Client: A phenylalanine sits in a loop beside the mostly helical site on our target, the putative carnobacteriocin-BM1 immunity protein from Carnobacterium.

The target sequence is: MIKDEKINKIYALVKSALDNTDVKNDKKLSLLLMRIQETSINGELFYDYKKELQPAISMYSIQHNFRVPDDLVKLLALVQTPKAWSGF

The starting antibody Fv is: VH: EVQLVQSGAEVKKPGSSVKVSCKASGYTFSYLVLSWVRQAPGQGLEWMGVILPSKLNPNYAQKFQGRVTITADESTSTAYMELSSLRSEDTAVYYCARLNINGGGTFDYWGQGTLVTVSS VL: NFMLTQPHSVSESPGKTVTISCTRSSGSIEDNYVQWYQQRPGSAPTTVIYENDERPSGVPDRFSGSIDSSSNSASLTISGLKTEDEADYYCQSSDGLTAISVFGGGTKLTVL

Predicted starting complex, target first:
């Protein structure tokens, strides 16, 4: 199993974010976070995290008075879209 | 077919208020984000704010904070933008536009625009 | 908050290629998608590029979009210029956390 510092940070941020009750109760966001957590355990990066995660966090923000838990802010800043994997 | 139909042109005096309506059809109004954008004559596009109709919780551009009120009525599928304490520089075409969060934050449908003229 | 800076005007001859730049003032251009709108006089804007490089149905393939991380900018490229391409062009991006949107200042394209 290949673990690097980035994968471990992603796993920890997702785990911490899912401890937030409002995040856990957001069905679309929580399902996406659980998928990201599962792929990080397997040592895989989620395909195009920006394209899926960014709109989910944006909708959460709108639904919660434009407030976003710090863990989701950090998670979004840490993930990136792999250009080699973007459908070419 | 998605349509955004706005109220007609208005002429206002400085210091008054204007309320522009935007009636949506062809999609589920309550669940999609709607924004207001204005354009002064010969000038660029200026974002004013956003609302999710089901939450009635708008977010405003800092420039308009305190003067703009964005609301929605789910029963009529109509959004409203009210701008108070009008000045001559508020003369502009006001657009409502649907924000497609899942399409990269694109404004995918626009109303026809409402000209608001502020003059003495 | 961030700003998007565009050239005020560009011009080029029919059949040639023009590129309109859109430079982001803070934060990375890669972190949020860039859209491009065309606006003809008296009309609402219409989308010509979304998600950096995607074309809506009905937009000709001579319109293309790209981003450049090193200059922190996006570009709209129009090849095979036609007189009907004469319009104002705006870039736009959003804050992914607050749904705040920012437009560039706009670029007047003249086709000579």
């Amino acid at each position: 199993m290949i673990k690097d510092e980035k994968i471990n940070k992603i796993y920890a941020l997702v785990k911490s974010a899912l401890d937030n009750t409002d995040v856990k109760n957001d069905k679309k966001l929580s399902l996406l976070l659980m998928r990201i957590q599962e792929t990080s355990i397997n040592g895989e990066l989620f395909y195009d995290y920006k394209k899926e995660l960014q709109p989910a966090i944006s909708m959460y923000s709108i639904q919660h008075n434009f407030r976003v838990p710090d863990d989701l802010v950090k998670l979004l800043a840490l993930v990136q879209t792999p250009k080699a994997w973007s459908g070419f | 077919e998605v349509q955004l139909v706005q109220s007609g042109a208005e002429v206002k005096k400085p210091g008054s208020s204007v309320k522009v309506s935007c009636k949506a059809s062809g999609y589920t109004f309550s669940y999609l984000v709607l924004s207001w954008v204005r354009q002064a004559p010969g000038q660029g596009l200026e974002w004013m704010g956003v609302i999710l109709p089901s939450k009635l919780n708008p977010n405003y551009a800092q420039k308009f904070q305190g003067r703009v009120t964005i609301t929605a009525d789910e029963s009529t599928s109509t959004a409203y933008m009210e701008l108070s304490s009008l000045r001559s520089e508020d003369t502009a075409v006001y657009y409502c536009a649907r924000l497609n969060i899942n399409g990269g934050g694109t404004f995918d449908y626009w109303g026809q625009g409402t000209l608001v003229t502020v003059s003495s | 908050n961030f700003m998007l800076t565009q050239p005020h005007s560009v011009s080029e001859s029919p059949g040639k290629t023009v590129t309109i730049s859109c430079t982001r003032s803070s934060g990375s251009i890669e972190d949020n998608y860039v859209q491009w709108y065309q606006q003809r006089p008296g009309s609402a804007p219409t989308t010509v590029i979304y998600e950096n490089d995607e074309r809506p149905s009905g937009v000709p393939d001579r319109f293309s979009g790209s981003i450049d991380s090193s200059s922190n900018s996006a570009s709209l490229t129009i090849s095979g210029l036609k007189t009907e391409d004469e319009a104002d062009y705006y870039c736009q991006s959003s804050d992914g956390l607050t749904a705040i949107s920012v437009f560039g200042g706009g670029t007047k394209l003249t086709v000579l």

Consultant: Every structure and effect here is computed rather than measured. Numbering is sequential along each chain; antibody residues carry VH or VL, and the rest are the target's. Each variant is made from and compared with the template, the best design so far.

Client: Evaluate VL Asn32 to Ser: better binder, worse binder, or equivalent?

Consultant: Equivalent, by prediction. This CDR-L1 asparagine only grazes Gln54, and serine grazes Lys50 and Gln54, so little seems to be at stake.

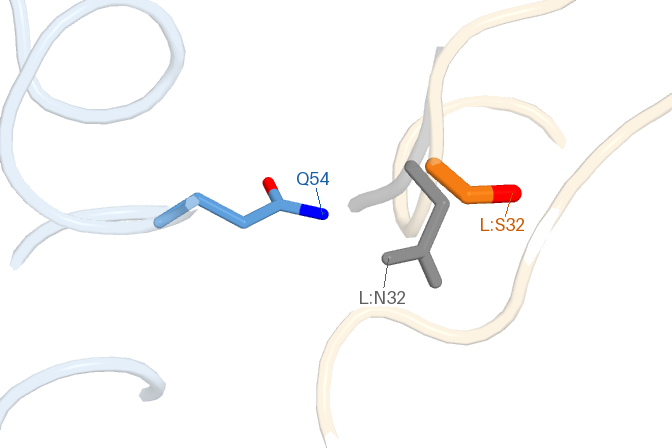
VL Asn32 to Ser near Gln54, with the old side chain gray, the new one orange and the target blue. Here and below, any dashes link polar atoms that lie close in one sampled model; only those that persist from model to model count as bonds in the text.

Client: True or false: VH Pro58 to Leu binds less tightly than the template.

Consultant: True, it is predicted to bind less tightly. The CDR-H2 proline brushes Phe66, while the leucine variant cannot be placed reliably. Proline's rigid ring may help shape the loop.

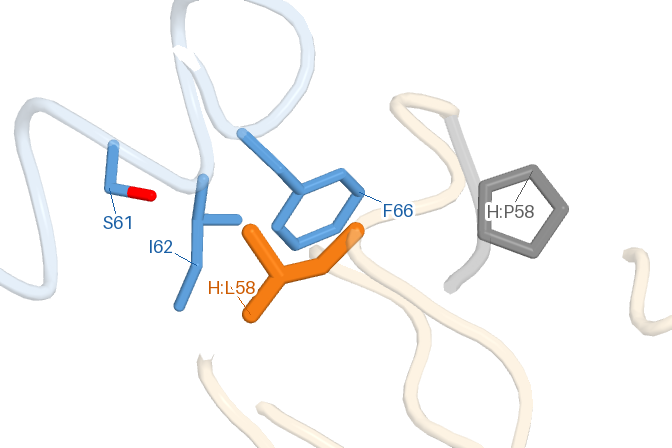
VH Pro58 to Leu, laid onto the template's pose, with Ser61, Ile62 and Phe66.

Client: Is the VL Glu30 to Gln variant a stronger binder?

Consultant: No, it is expected to bind about as well. A glancing contact between CDR-L1 and Lys50 becomes a backbone hydrogen bond, and the negative charge appears dispensable.

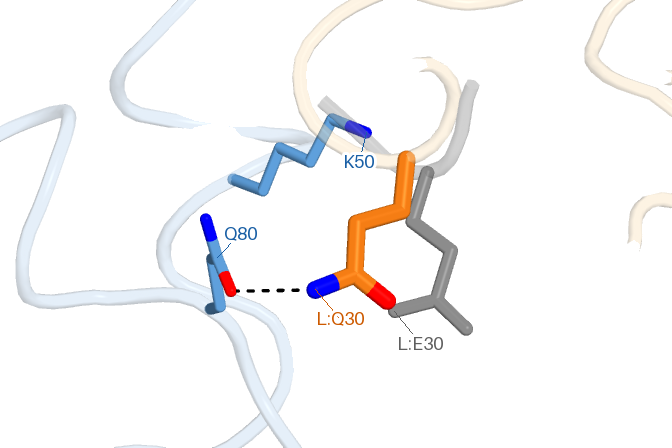
VL Glu30 to Gln, with Lys50 and Gln80.

Client: How does VL Asn32 to Thr rate: better, worse, or equivalent?

Consultant: Equivalent in the model. Threonine trades the faint Gln54 contact for a backbone hydrogen bond to Lys50, with no evident benefit.

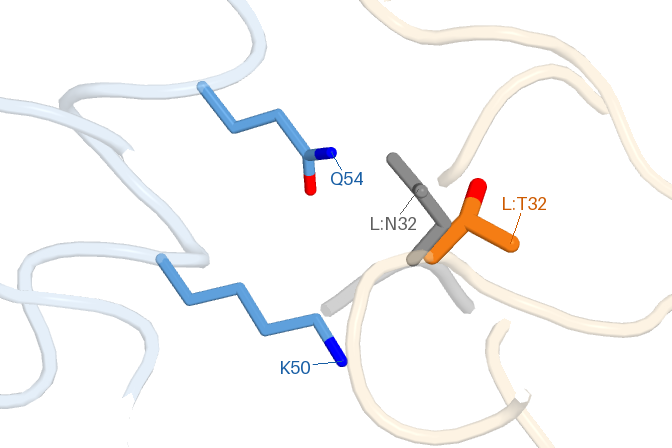
VL Asn32 to Thr, with Lys50 and Gln54.

Client: True or false: VL Leu97 to Ser weakens binding.

Consultant: True, and the predicted loss is large. This CDR-L3 leucine rests against Val73 and makes a backbone hydrogen bond to Ser61. With serine, no dependable binding arrangement emerges. A small polar side chain probably cannot cover that hydrophobic surface.

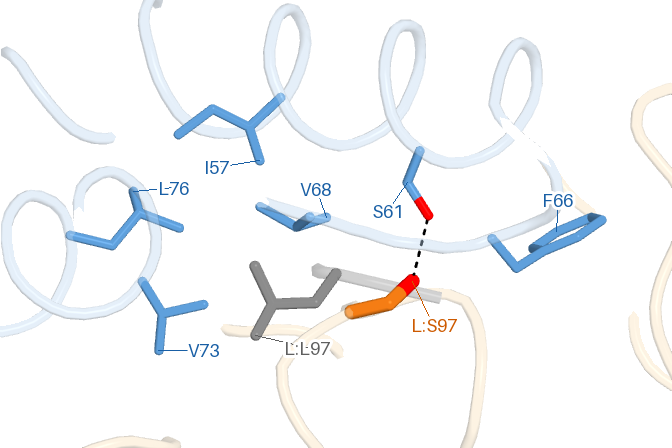
VL Leu97 to Ser, with Ile57, Ser61, Phe66, Val68, Val73 and Leu76.

Client: Does VL Glu30 to Gly make a stronger binder?

Consultant: No, computed binding is about the same. Like glutamine, glycine replaces the light touch on Lys50 with a backbone hydrogen bond, suggesting that this side chain matters little.

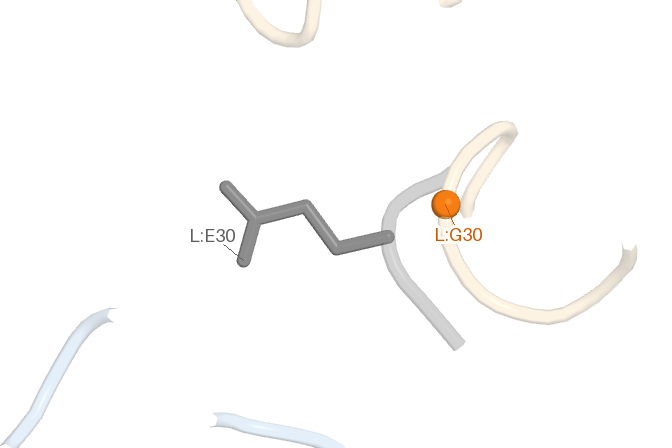
VL Glu30 to Gly, with no target residue close enough to be drawn.

Client: Evaluate VL Leu97 to Asn: better, worse, or equivalent?

Consultant: A far worse binder, by prediction. Where leucine meets Ser61 and Val73, the asparagine variant has no trustworthy placement. Asparagine is near leucine in size but polar, which points to a need for hydrophobic character.

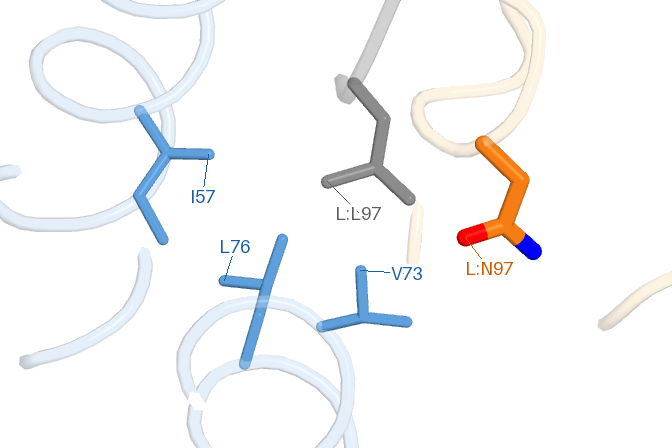
VL Leu97 to Asn, laid onto the template's pose, with Ile57, Val73 and Leu76.

Client: True or false: VH Val33 to Met binds less tightly than the template.

Consultant: True, modelled binding is weaker. The CDR-H1 valine just reaches Met59 and Ile62, whereas methionine leaves the complex's arrangement uncertain. The longer side chain may crowd that space.

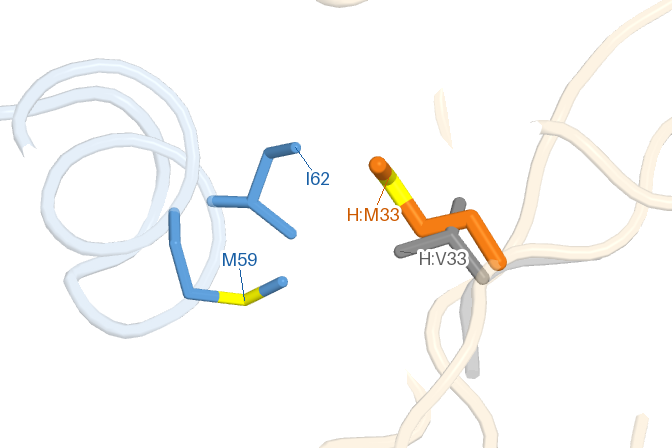
VH Val33 to Met, with Met59 and Ile62.

Client: Is the VH Asn57 to Thr variant stronger?

Consultant: No, it is predicted to bind about as well. Threonine keeps the CDR-H2 hydrogen bond to Asn65 and adds packing against Asn65 and Phe66. Either small polar residue seems adequate.

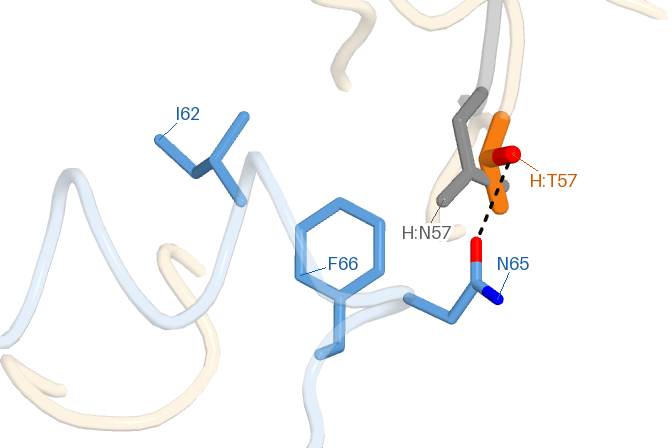
VH Asn57 to Thr, with Ile62, Asn65 and Phe66.

Client: And VL Ala99 to Val: better, worse, or equivalent?

Consultant: Better, by prediction, so this variant becomes the template. In CDR-L3, alanine lies against Ile62, while valine reaches Phe66. Its extra methyl groups plausibly give the aromatic ring more nonpolar surface to meet.

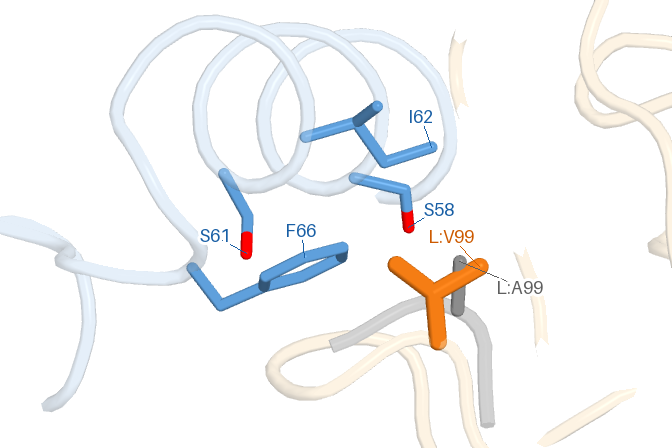
VL Ala99 to Val, with Ser58, Ser61, Ile62 and Phe66.

Client: True or false: VH Asn59 to Ala binds less tightly than this template.

Consultant: True, according to the prediction. Both CDR-H2 residues contact Phe66, but with alanine, VH Val33 loses its packing against Ile62. Asparagine may help seat the neighboring loop.

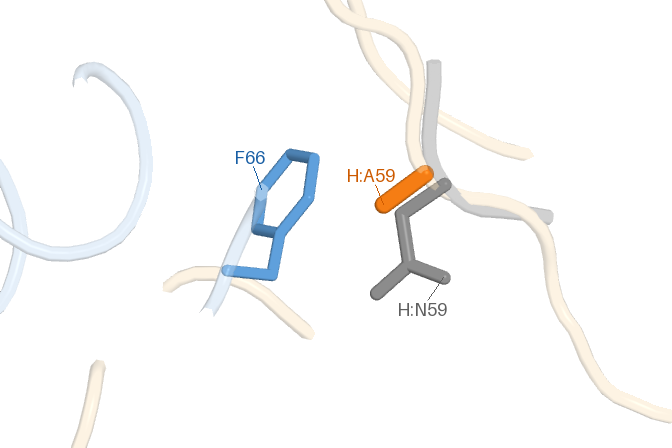
VH Asn59 to Ala, with Phe66.

Client: Is the VL Leu97 to Gly variant a stronger binder?

Consultant: No, it is predicted to be weaker. In this template, leucine covers Val68, Val73 and Leu76 and bonds to Ser61. Glycine instead makes backbone hydrogen bonds to Gln54 and Ser58, and the antibody shifts. VL Tyr33 gains packing against Gln54, but VH Lys55 loses its packing with Gln63, VL Asp31 its packing with Gln80, and VL Gly96 its bond to Ser58. The leucine looks like an anchor.

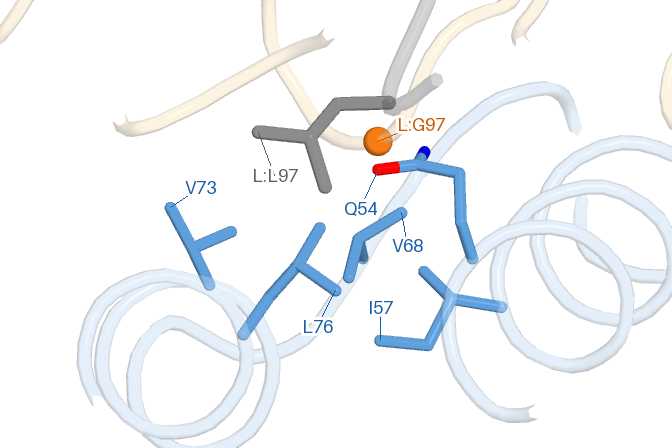
VL Leu97 to Gly, with Gln54, Ile57, Val68, Val73 and Leu76.

Client: Evaluate VL Tyr33 to Pro: better, worse, or equivalent?

Consultant: Worse in the model. The CDR-L1 tyrosine leans on Lys51, while proline holds no consistent contact, and VL Glu30 loses its backbone hydrogen bond to Lys50. Besides removing the aromatic surface, proline may distort the loop.

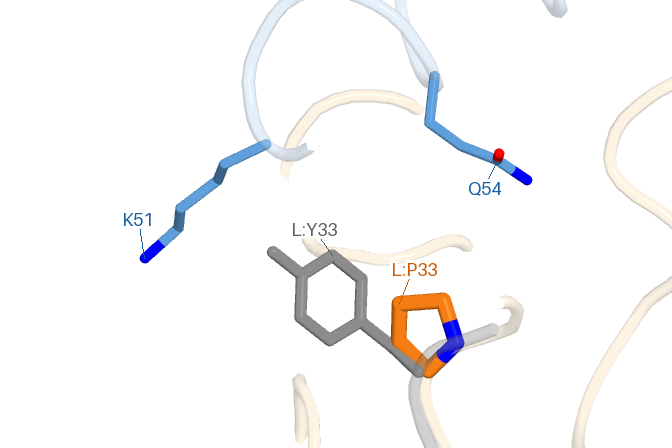
VL Tyr33 to Pro, with Lys51 and Gln54.

Client: True or false: VL Asp31 to Glu loosens binding.

Consultant: False; predicted binding is roughly equal, so aspartate stays. Both CDR-L1 residues meet Gln80 through packing and a backbone hydrogen bond. Glutamate adds a backbone bond to Gln54 without apparent gain.

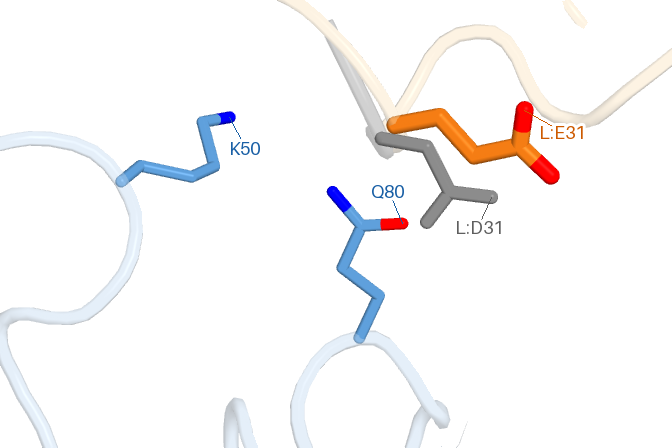
VL Asp31 to Glu, with Lys50 and Gln80.

Client: Does VH Leu52 to Asn give a stronger binder?

Consultant: No, a weaker one is expected. Both CDR-H2 side chains sit against Ile62, but a polar amide is probably a poorer partner for isoleucine. Packing also disappears between VH Lys55 and Gln63, and between VL Asp31 and Gln80.

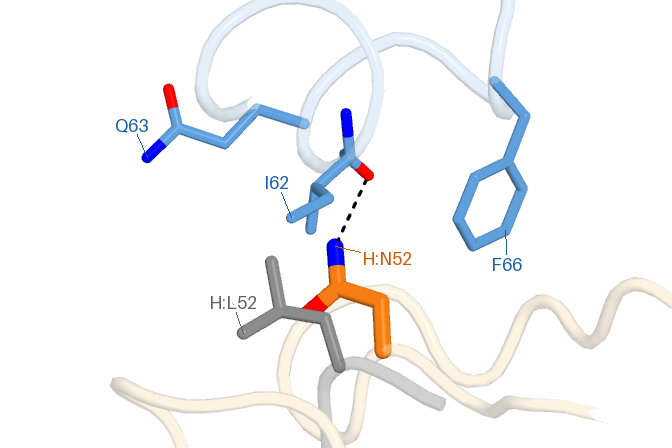
VH Leu52 to Asn, with Ile62, Gln63 and Phe66.

Client: How does VH Asn102 to Glu rate: better, worse, or equivalent?

Consultant: Better, as computed, and the mutation joins VL Val99 in the template. The CDR-H3 asparagine only skims Lys28 and Pro55, whereas glutamate forms a salt bridge with Lys28. Pairing those opposite charges likely explains the gain.

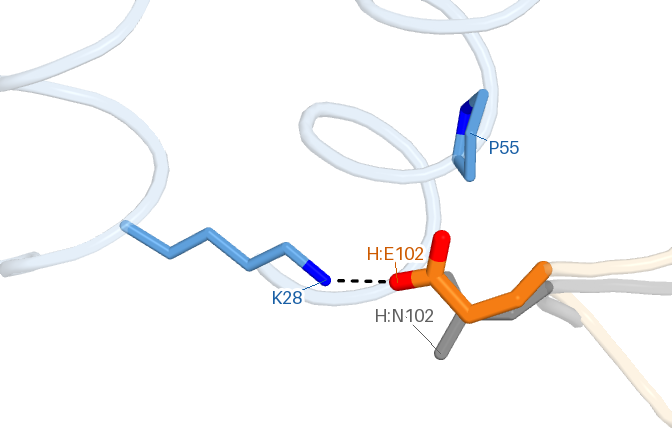
VH Asn102 to Glu, with Lys28 and Pro55.

Client: True or false: on this updated template, VH Leu52 to Asn binds less tightly.

Consultant: True, far less tightly in the prediction. Asparagine again keeps the Ile62 contact, and VH Ile101 gains one there, but VL Leu97 loses Val68 and VL Val99 loses Ser58. The polar mismatch may unsettle CDR-L3, though the contacts don't clearly explain the larger penalty.

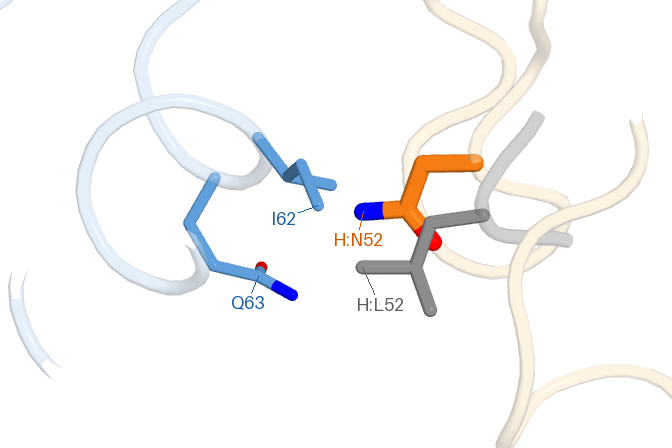
VH Leu52 to Asn, with Ile62 and Gln63.

Client: Is the VL Gly96 to Thr variant a stronger binder?

Consultant: Yes, it is predicted to be stronger and becomes the template. Threonine keeps glycine's backbone hydrogen bond to Ser58 and nestles against Gln54, Ile57 and Leu76. Filling that space beside CDR-L3 apparently outweighs the loss of packing between VL Val99 and Ile62.

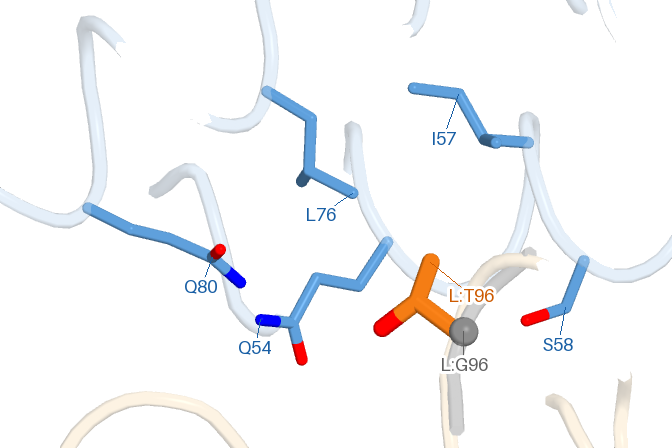
VL Gly96 to Thr, with Gln54, Ile57, Ser58, Leu76 and Gln80.

Client: Which design ranks best overall?

Consultant: The one combining VL Ala99 to Val, VH Asn102 to Glu and VL Gly96 to Thr. It is predicted to bind far better than the start, with a confidently modelled interface.

Its sequence is: VH: EVQLVQSGAEVKKPGSSVKVSCKASGYTFSYLVLSWVRQAPGQGLEWMGVILPSKLNPNYAQKFQGRVTITADESTSTAYMELSSLRSEDTAVYYCARLNIEGGGTFDYWGQGTLVTVSS VL: NFMLTQPHSVSESPGKTVTISCTRSSGSIEDNYVQWYQQRPGSAPTTVIYENDERPSGVPDRFSGSIDSSSNSASLTISGLKTEDEADYYCQSSDTLTVISVFGGGTKLTVL

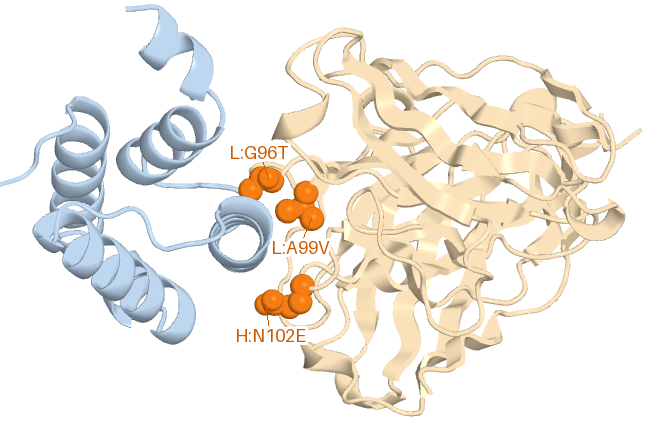
The final complex, with the target pale blue, the antibody pale orange and side chains that differ from the start as orange spheres.

Client: What does this target want from a binder?

Consultant: The predictions favor a well-filled, largely hydrophobic center. In CDR-L3, that means VL Leu97 on Val68, Val73 and Leu76, flanked by compact branched residues: VL Thr96 against Ile57 and Leu76, and VL Val99 against Phe66. Aliphatic VH Val33 and VH Leu52 meet Ile62, while VH Ile101 covers Pro55, Ser58 and Met59.

Around that center, they favor aromatic VL Tyr33 by Lys50 and Lys51, VH Asn59 by Phe66, and a small polar residue at VH 57 for Asn65. Acidic residues appear to suit two lysines: VL Glu51, which is never varied, pairs with Lys51, and VH Glu102 pairs with Lys28 when introduced, although that bridge is not among the final design's contacts. VL 30 to 32 tolerate the mutations tried, so an added backbone hydrogen bond alone promises little.

The predictions argue against polar residues at VL 97 or VH 52, trimming VL Leu97 or VH Asn59, lengthening VH Val33, putting proline at VL 33, and replacing VH Pro58 with leucine.